# Fitting a nanobody to an Actinomycetota cyclase/dehydrase

This site on an Actinomycetota cyclase/dehydrase poses a problem of mixed chemistry. Its helices and loops place arginines and acidic residues among alanines, a leucine and a valine. A binder has to cover the nonpolar surface without leaving the neighbouring charges deprived of both water and a partner.

Target sequence, possibly one domain of the protein: MELHHAEHVAADPGRLYAALADVDNLPRYVPQVRAAHATGDGHVQVEARYGGHTQTGQAWFRADESARAIEWGTDGGPYHGRLAVEPDGDGSRLTLSLTATHGDPDRDVAATLDAIRRLVEAEV

Starting nanobody, 116 residues: QLQLVESGGGLVQAGGSMRLSCAASGTSNYGGVGWHRQAPGKQRELVAKILGGYPTSDDSVKGRFTISRDNTKNTVYLQMNSLKVEDTAVYYCAAVVFDGDWEKYWGQGTQVTVSS

This is the structural model for those sequences.
């Protein structure tokens, strides 16, 4: 199942891209991810929680600064995601494409986009 | 439950330097952290923050104050240089945590007094 969603974010495209491309931010905007660390080989080690179960594993992770896009997925699996950032007025247009296999896919996309917006718009 | 404890405040002469620390305990999954200050008779104001890994500071302290974060110690710092008497205030650490909803947490504050 493939989902596509777009949202306006009140942040500079370069800043938004940099926040999303930082692997340390994944637990802050990917709802099921509890921990993530880059392994130095184009992969991230991920701890995730689904339906009360904790799973660990690796995902490939690719950041393209010139396209202001990131992509990720599991080796050999159907799970794939892409975030892309482009200018939109005085902020950004953020697009998310996701092959979802768990939970409520529409709610998971909405939760992820909301978390990303909060990551760069929150009042500290 | 996130808890924030400030330290490093005290008395300093104008033109001097001081570093504040904010130790975080409990959850470390916070997306934003910053320093506020409240001078006597004034409202609390944001001084500097790191949000999504991006630091910003208020114009009144730009070039003099630098916020930084050491994730291995779960500690946030505010380096204050070229201190002025008007920087005298109680300084508060704040953090925001995302876990489905926003929650904002405050430290107890540390007094900074700049004497002329």
């Amino acid at each position: 199942m493939e989902l596509h969603h777009a949202e306006h974010v009140a942040a500079d495209p370069g800043r938004l891209y940099a926040a999303l491309a930082d692997v340390d931010n994944l637990p802050r905007y990917v709802p099921q991810v509890r921990a993530a660390h880059a392994t130095g080989d184009g992969h991230v080690q991920v701890e995730a929680r689904y339906g009360g179960h904790t799973q660990t594993g690796q995902a490939w992770f690719r950041a393209d600064e010139s396209a202001r896009a990131i992509e990720w997925g599991t080796d050999g699996g159907p799970y794939h995601g892409r975030l892309a950032v482009e200018p939109d007025g005085d902020g950004s247009r953020l697009t998310l494409s996701l092959t979802a296999t768990h939970g409520d896919p529409d709610r998971d996309v909405a939760a992820t986009l909301d978390a990303i917006r909060r990551l760069v718009e929150a009042e500290v | 439950q996130l808890q924030l404890v400030e330290s490093g405040g005290g008395l300093v002469q104008a033109g001097g330097s001081m570093r504040l620390s904010c130790a975080a305990s409990g959850t470390s999954n916070y997306g934003g952290v910053g320093w506020h200050r409240q001078a006597p008779g004034k409202q609390r104001e944001l001084v500097a923050k790191i949000l999504g890994g991006y630091p910003t500071s208020d114009d009144s302290v730009k070039g003099r104050f630098t916020i930084s974060r050491d994730n291995t110690k779960n500690t946030v710092y505010l380096q204050m240089n070229s201190l002025k008497v008007e920087d005298t205030a109680v300084y508060y650490c704040a953090a925001v945590v995302f876990d489905g909803d926003w929650e904002k947490y405050w430290g107890q504050g540390t007094q900074v007094t700049v004497s002329s």

Numbering is sequential along each chain, not by an antibody scheme. Target residues are labelled as such, and all others belong to the binder. At the start, the CDR1 loop meets target R28, CDR2 reaches target R15 and the end of the target chain, and CDR3 lies against target A115, R118, A122 and V124.

All structures and changes in binding are computed, and none is confirmed by measurement.

## 1. G31V and G52T

One would expect the G31V/G52T variant to bind more tightly than the starting design. Both glycines only graze the target, whereas V31 rests against target R28 and T52 covers target A19 and L119. The Y30 backbone hydrogen bond to target R28 and the L51 contact with target L119 disappear, but so does the close approach of two positive charges, R69 and target R28. The added side chains probably fill vacant space, and both mutations are carried forward.

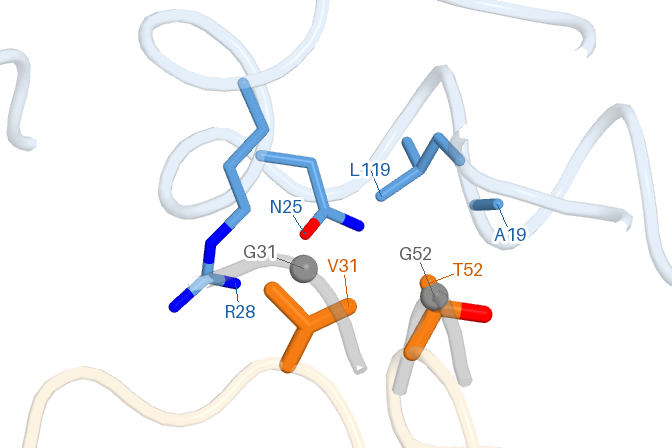
G31V and G52T near target A19, R28 and L119, with old side chains gray, new ones orange and target residues blue. Only one of the repeated predictions is pictured each time, with dashes for its possible hydrogen bonds; a bond that most other predictions lack is treated as absent in the text.

## 2. V31T and G32T

The V31T/G32T variant, modelled with the target, is seemingly a far weaker binder than the best design so far. No reliable pose emerges, so its contacts are unknown. Threonine puts a hydroxyl where V31 offers a methyl beside target R28, and adds another at position 32, near target V124. Added polarity may be costly here, but the two effects cannot be separated. Neither mutation is kept.

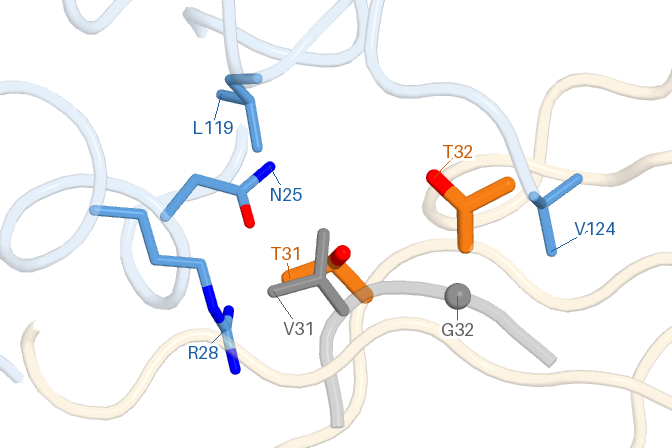
V31T and G32T near target N25, R28, L119 and V124.

## 3. V31Q and L51M

The V31Q/L51M variant looks, in prediction, like a much worse binder than the best design so far. Beforehand, V31 touches target R28 and L51 touches target A122 and V124; afterwards, the binder cannot be placed with confidence. Both mutations trade a compact, branched side chain for a flexible one, which may pack less securely. The variant is dropped.

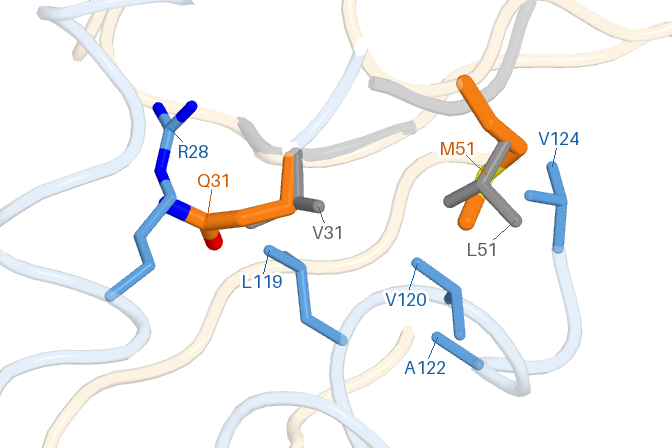
V31Q and L51M, laid onto the earlier design's pose, near target R28, A122 and V124.

## 4. N29S, L51I and T52Y

With N29S, L51I and T52Y, predicted binding is greatly diminished relative to the best design so far. The mutations alter a hydrogen-bond partner of target R28 (N29) and two adjacent packing residues in CDR2. Tyrosine may be too large for the place T52 occupies against target A19 and L119, though there is no dependable pose to check this. All three are discarded.

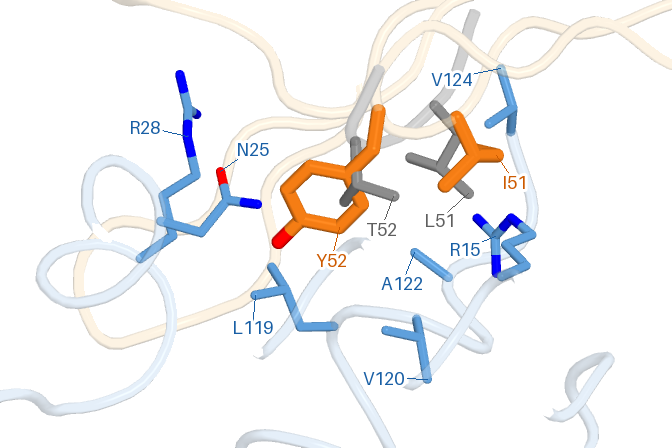
L51I and T52Y near target L119, V120, A122 and V124.

## 5. Y30W, V31D and T52D

For Y30W/V31D/T52D, the computed binding outlook is likely negative against the best design so far. The new geometry is uncertain. Y30 has little contact to lose, but V31 and T52 both pack against the target. Although aspartate could in principle pair with target R28, stripping water from a carboxylate is expensive, perhaps especially beside nonpolar target A19 and L119. The G31V/G52T design stands.

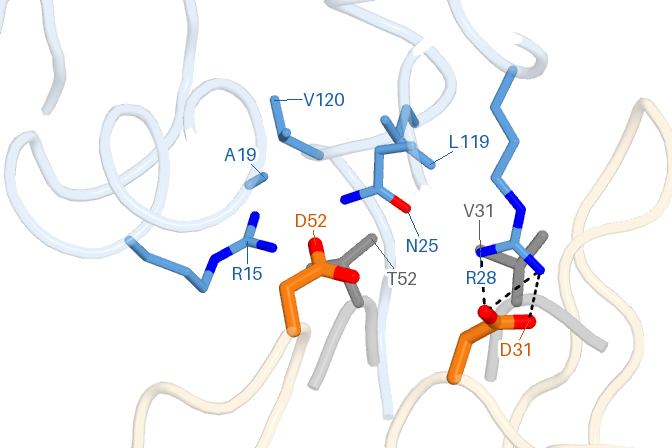
V31D and T52D near target A19, R28 and L119.

## 6. W102Y and K104R

The W102Y/K104R variant is predicted to gain a great deal of affinity over the best design so far. In CDR3, Y102 covers target R118, L119 and A122, as the tryptophan does. R104 retains lysine's packing on target V124 and its hydrogen bond to that residue's backbone, and adds a salt bridge to target E123. Nearby, D101 now pairs with target R118. The new charge pairs plausibly contribute, though neither mutation can be credited alone. Both are carried forward.

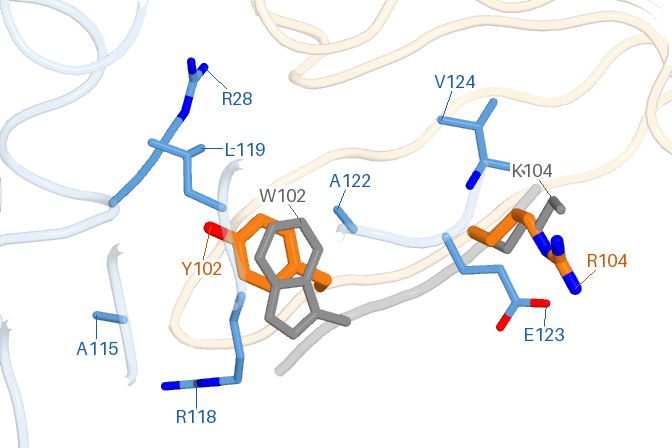
W102Y and K104R near target R118, L119, A122, E123 and V124.

## 7. G32V, T52S and T56E

One would expect the G32V/T52S/T56E variant to bind more tightly than the best design so far. V32 packs against target V124, which glycine hardly reaches. S52 exchanges threonine's contacts for target A18 and D22, and hydrogen-bonds to target D22 and N25. Position 56, previously without a steady partner, forms a salt bridge with target R15, although it also approaches the like charge of target D12.

The rest of CDR2 adjusts: L51 moves from target A122 and V124 to target A19, Y54 hydrogen-bonds to target D12, and K49 nears the positive target R15. The new contacts appear to outweigh the repulsions, and all three mutations are kept.

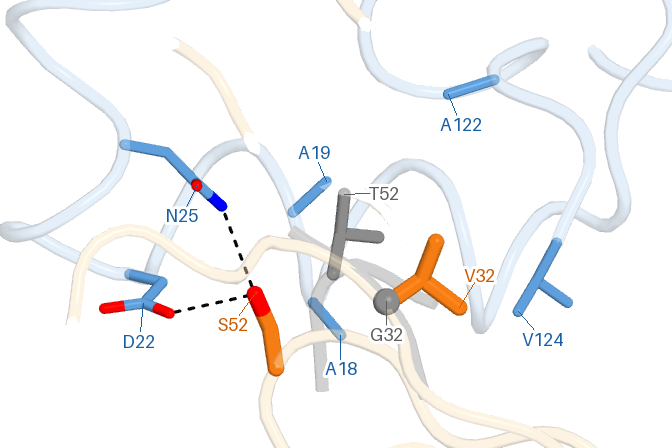
G32V and T52S near target A18, D22, N25 and V124, with the old binder laid onto the new pose.

## 8. F98M and Y102D

Modelled in complex, the F98M/Y102D variant is seemingly a weaker binder than the best design so far. F98, by now resting on target R28, becomes a methionine that lies against target R118 and L119. D102 forms a salt bridge with target R118 but gives up tyrosine's packing across target R118, L119 and A122. An extra charge pair apparently does not repay the loss of the aromatic rings. Neither mutation is retained.

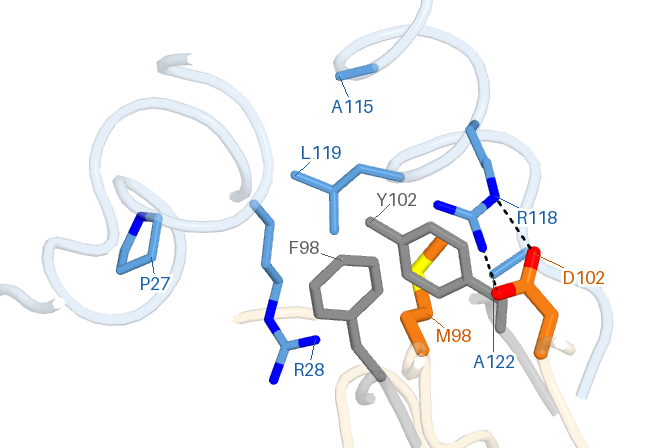
F98M and Y102D near target R28, R118, L119 and A122.

## 9. N29H and Y54K

The N29H/Y54K variant looks like a far worse predicted binder than the best design so far. Y54 spreads over target D12, G14, R15 and A18, and hydrogen-bonds to the first of these. Lysine lacks that flat surface and may be repelled by target R15. With no trustworthy pose, N29H, beside target R28, could also be responsible. The variant is set aside.

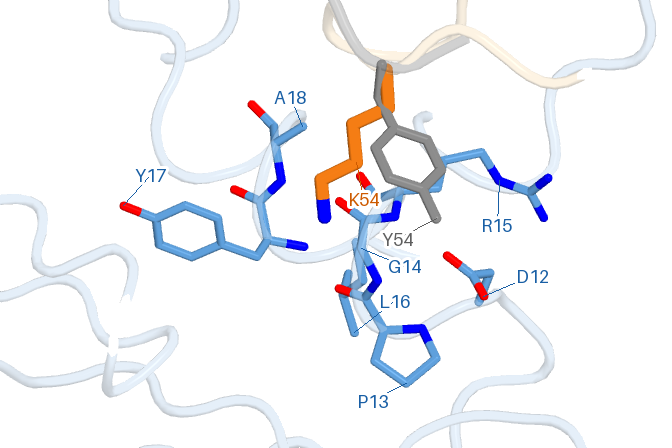
Y54K, laid onto the earlier design's pose, near target D12, G14, R15 and A18.

## 10. V31G and Y102W

In the V31G/Y102W mutant, computed binding is sharply diminished from that of the best design so far. Both mutations restore starting residues. G31 loses the packing against target R28, while W102 touches the same target residues as tyrosine. Elsewhere, Y54 stops packing on target D12. The missing valine is the most visible cause, but similar contacts need not make the two rings equivalent. V31 and Y102 stay.

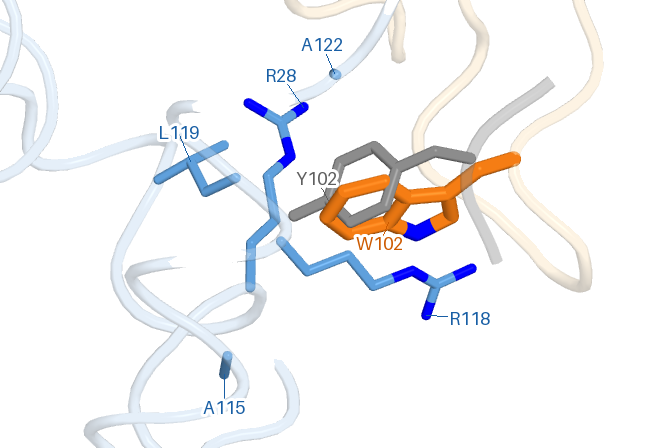
Y102W near target R118, L119 and A122.

## 11. V33I, S52G and Y102W

For V33I/S52G/Y102W, the predicted binding outlook is strongly negative compared with the best design so far. Position 33 only brushes target V124 either way. G52 forfeits the hydrogen bonds to target D22 and N25, and W102 here misses target L119. These losses probably outweigh a new salt bridge between K73 and target D22. None of the mutations is kept.

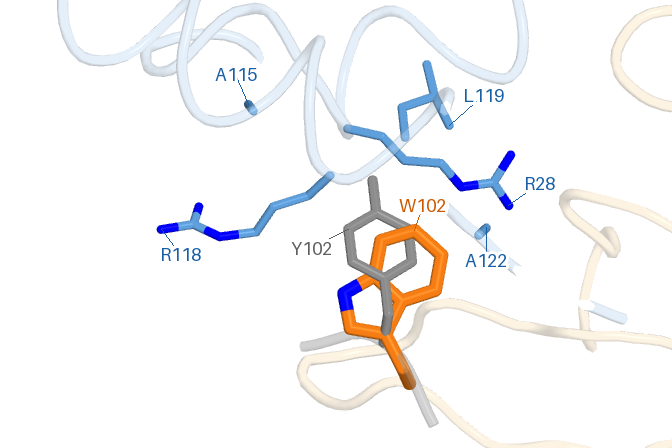
Y102W near target A115, R118, L119 and A122.

## 12. N29M, V32A and V96P

The N29M/V32A/V96P variant is expected to lose affinity relative to the best design so far. M29 preserves the backbone hydrogen bond to target R28 and adds contact with target D24. However, both valines that flank target V124 are gone: A32 scarcely reaches it, and P96 sits against target A122 instead. Looser packing around the target's terminal valine is a plausible explanation. The variant is dropped.

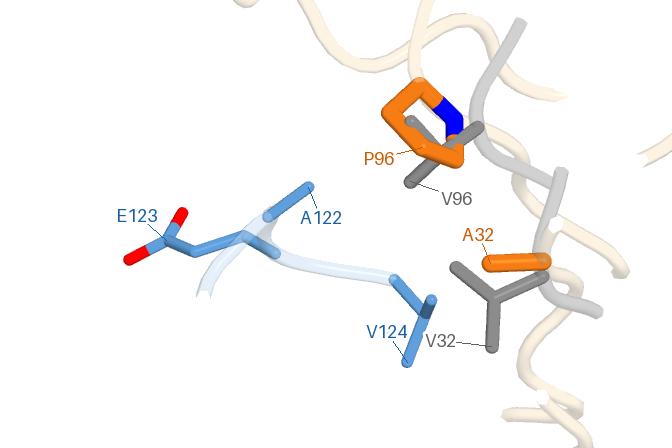
V32A and V96P near target A122, E123 and V124.

## 13. L51V and A95G

One would expect the L51V/A95G variant to bind far more weakly than the best design so far. Valine may be too short to reproduce the L51 contact with target A19. A95 has only marginal contact with target V124, but glycine could loosen the base of CDR3. No convincing pose is available to test either idea, and both mutations are discarded.

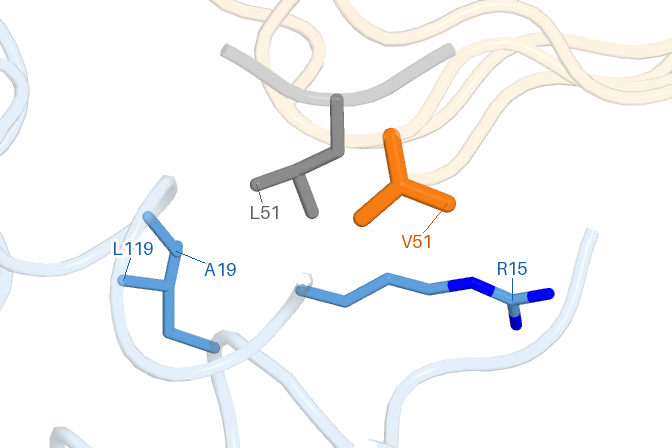
L51V near target R15, A19 and L119.

## 14. G34M and R104Q

The modelled G34M/R104Q variant is seemingly a much weaker binder than the best design so far. Its placement is unresolved, but both positions start out near target V124. Methionine may crowd the space left by G34, while the shorter, neutral glutamine may fail to match the packing and hydrogen bond of R104. Neither is carried forward.

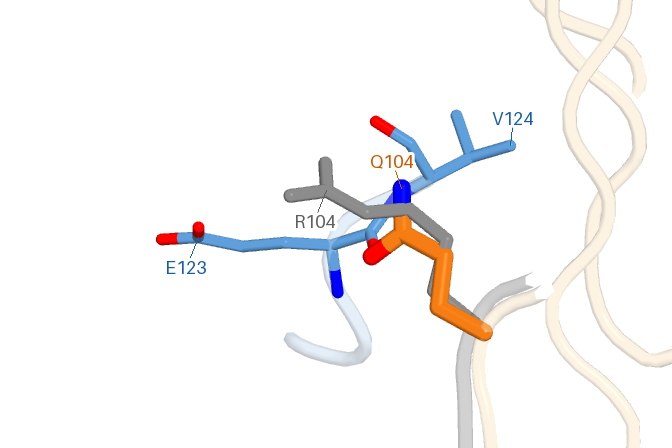
R104Q, laid onto the earlier design's pose, near target E123 and V124.

## 15. A95W and F98Q

In prediction, the A95W/F98Q variant looks like neither a better nor a worse binder than the best design so far. W95 makes no lasting contact with the target. Q98 lies against target R28, as phenylalanine does, and adds a hydrogen bond to it, suggesting that a ring is not essential here. Y30, L46 and L51 also gain contacts, so the contacts do not explain the lack of improvement. A95 and F98 stay.

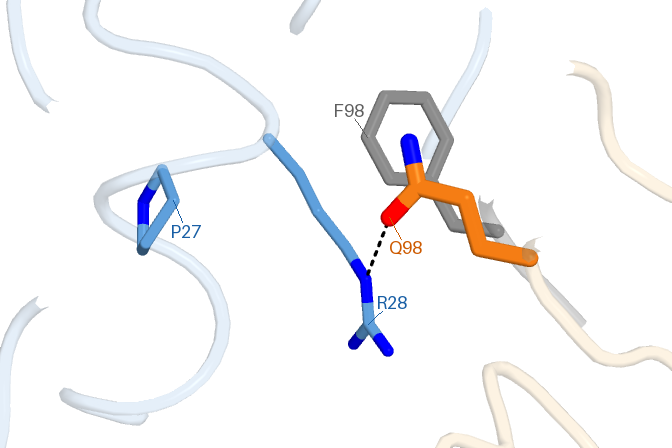
F98Q near target P27 and R28.

## 16. E56R and D101Y

With E56R and D101Y, predicted binding is greatly diminished against the best design so far. R56 trades the salt bridge to target R15 for one to target D12, relieving the repulsion between acids. Y101 loses aspartate's salt bridge to target R118 and finds no steady replacement. That uncompensated loss may matter more, although neither mutation is tested alone. Both acidic residues stay.

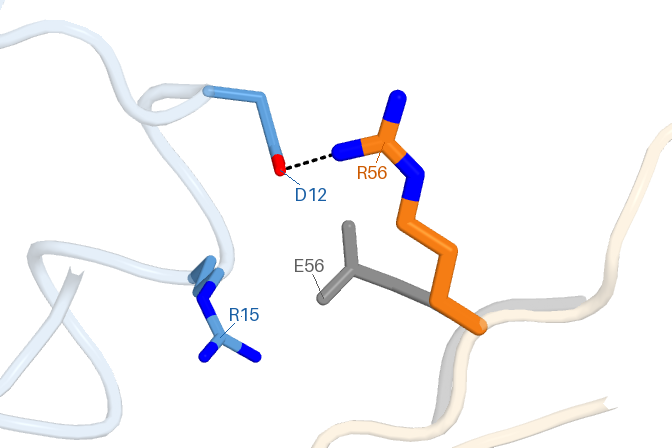
E56R near target D12 and R15.

## 17. Y102V and R104I

For Y102V/R104I, the computed binding outlook is strongly negative relative to the best design so far. Neither new side chain holds contact with the target. CDR3 thus loses tyrosine's cover over target R118, L119 and A122, along with arginine's hold on target V124. Hydrophobicity alone seems insufficient at these positions, which probably need reach as well. The variant is set aside.

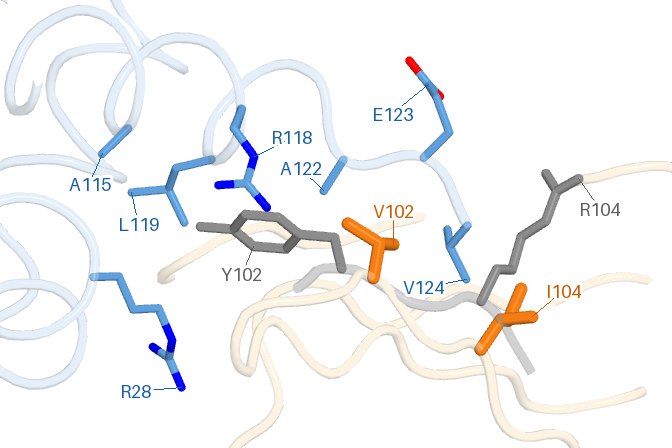
Y102V and R104I near target R118, L119, A122 and V124.

## 18. G34W and K49N

The G34W/K49N variant is predicted to lose much affinity compared with the best design so far. Asparagine removes a positive charge near target R15, but also the long side chain with which K49 touches target V124. Tryptophan at 34, like methionine earlier, may be too bulky. The pose is too uncertain to distinguish these causes, and neither mutation is kept.

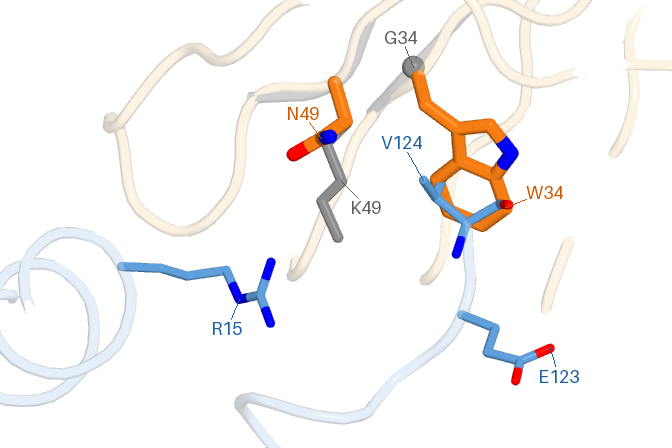
G34W and K49N, laid onto the earlier design's pose, near target R15, E123 and V124.

## 19. N29Y and S52F

One would expect the N29Y/S52F variant to bind far more weakly than the best design so far. Phenylalanine lacks the hydroxyl that S52 offers to target D22 and N25, and may overfill the space beside target A18. This agrees with the earlier variant carrying tyrosine at 52, although both lack a reliable pose and both also change N29. The mutations are discarded.

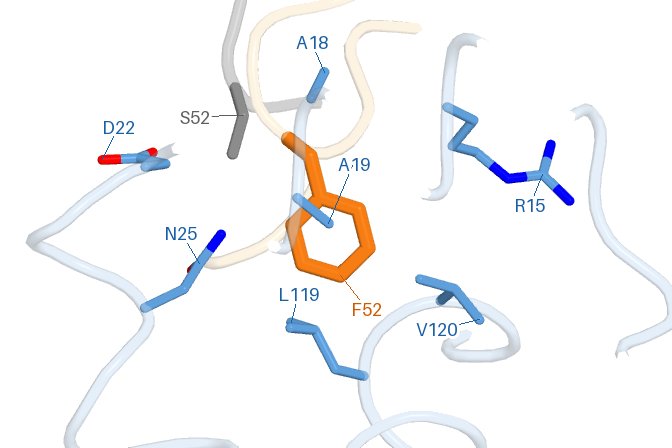
S52F, laid onto the earlier design's pose, near target A18, A19, D22 and N25.

## The resulting design

The best design overall is variant 7, which differs from the start by G31V, G32V, G52S, T56E, W102Y and K104R. It is predicted to bind far better than the starting nanobody, and its interface is modelled with confidence.

Final sequence: QLQLVESGGGLVQAGGSMRLSCAASGTSNYVVVGWHRQAPGKQRELVAKILSGYPESDDSVKGRFTISRDNTKNTVYLQMNSLKVEDTAVYYCAAVVFDGDYERYWGQGTQVTVSS

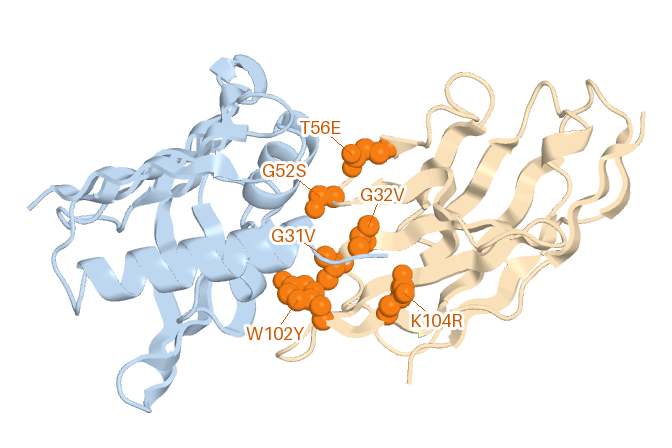
The whole final complex, with the target pale blue, the binder pale orange and side chains that differ from the start as orange spheres.

## What this target wants from a binder

Because the mutations come in groups, preferences at single positions are inferences. The predictions favor surrounding target V124 with V32, V96, K49 and R104, while framework H36 and R104 hydrogen-bond to its backbone. The R104 salt bridge to target E123 does not persist in the final design. At target R28, they favor a compact nonpolar residue at 31, supported by the N29 backbone and by F98, where glutamine also appears tolerated.

In CDR2, the favored arrangement is leucine at 51 against target A19, a small hydroxyl side chain at 52 for target D22 and N25, and tyrosine at 54 across target D12, G14, R15 and A18. Acids at 56 and 101 pair with target R15 and R118, respectively, and tyrosine at 102 covers target R118, L119 and A122.

The predictions disfavor bulk at 34 and 52, glycine or polar residues at 31, and shorter side chains at 102 and 104. They also warn against judging a design by one new salt bridge, since several variants gain one while giving up other contacts and are predicted to bind more weakly.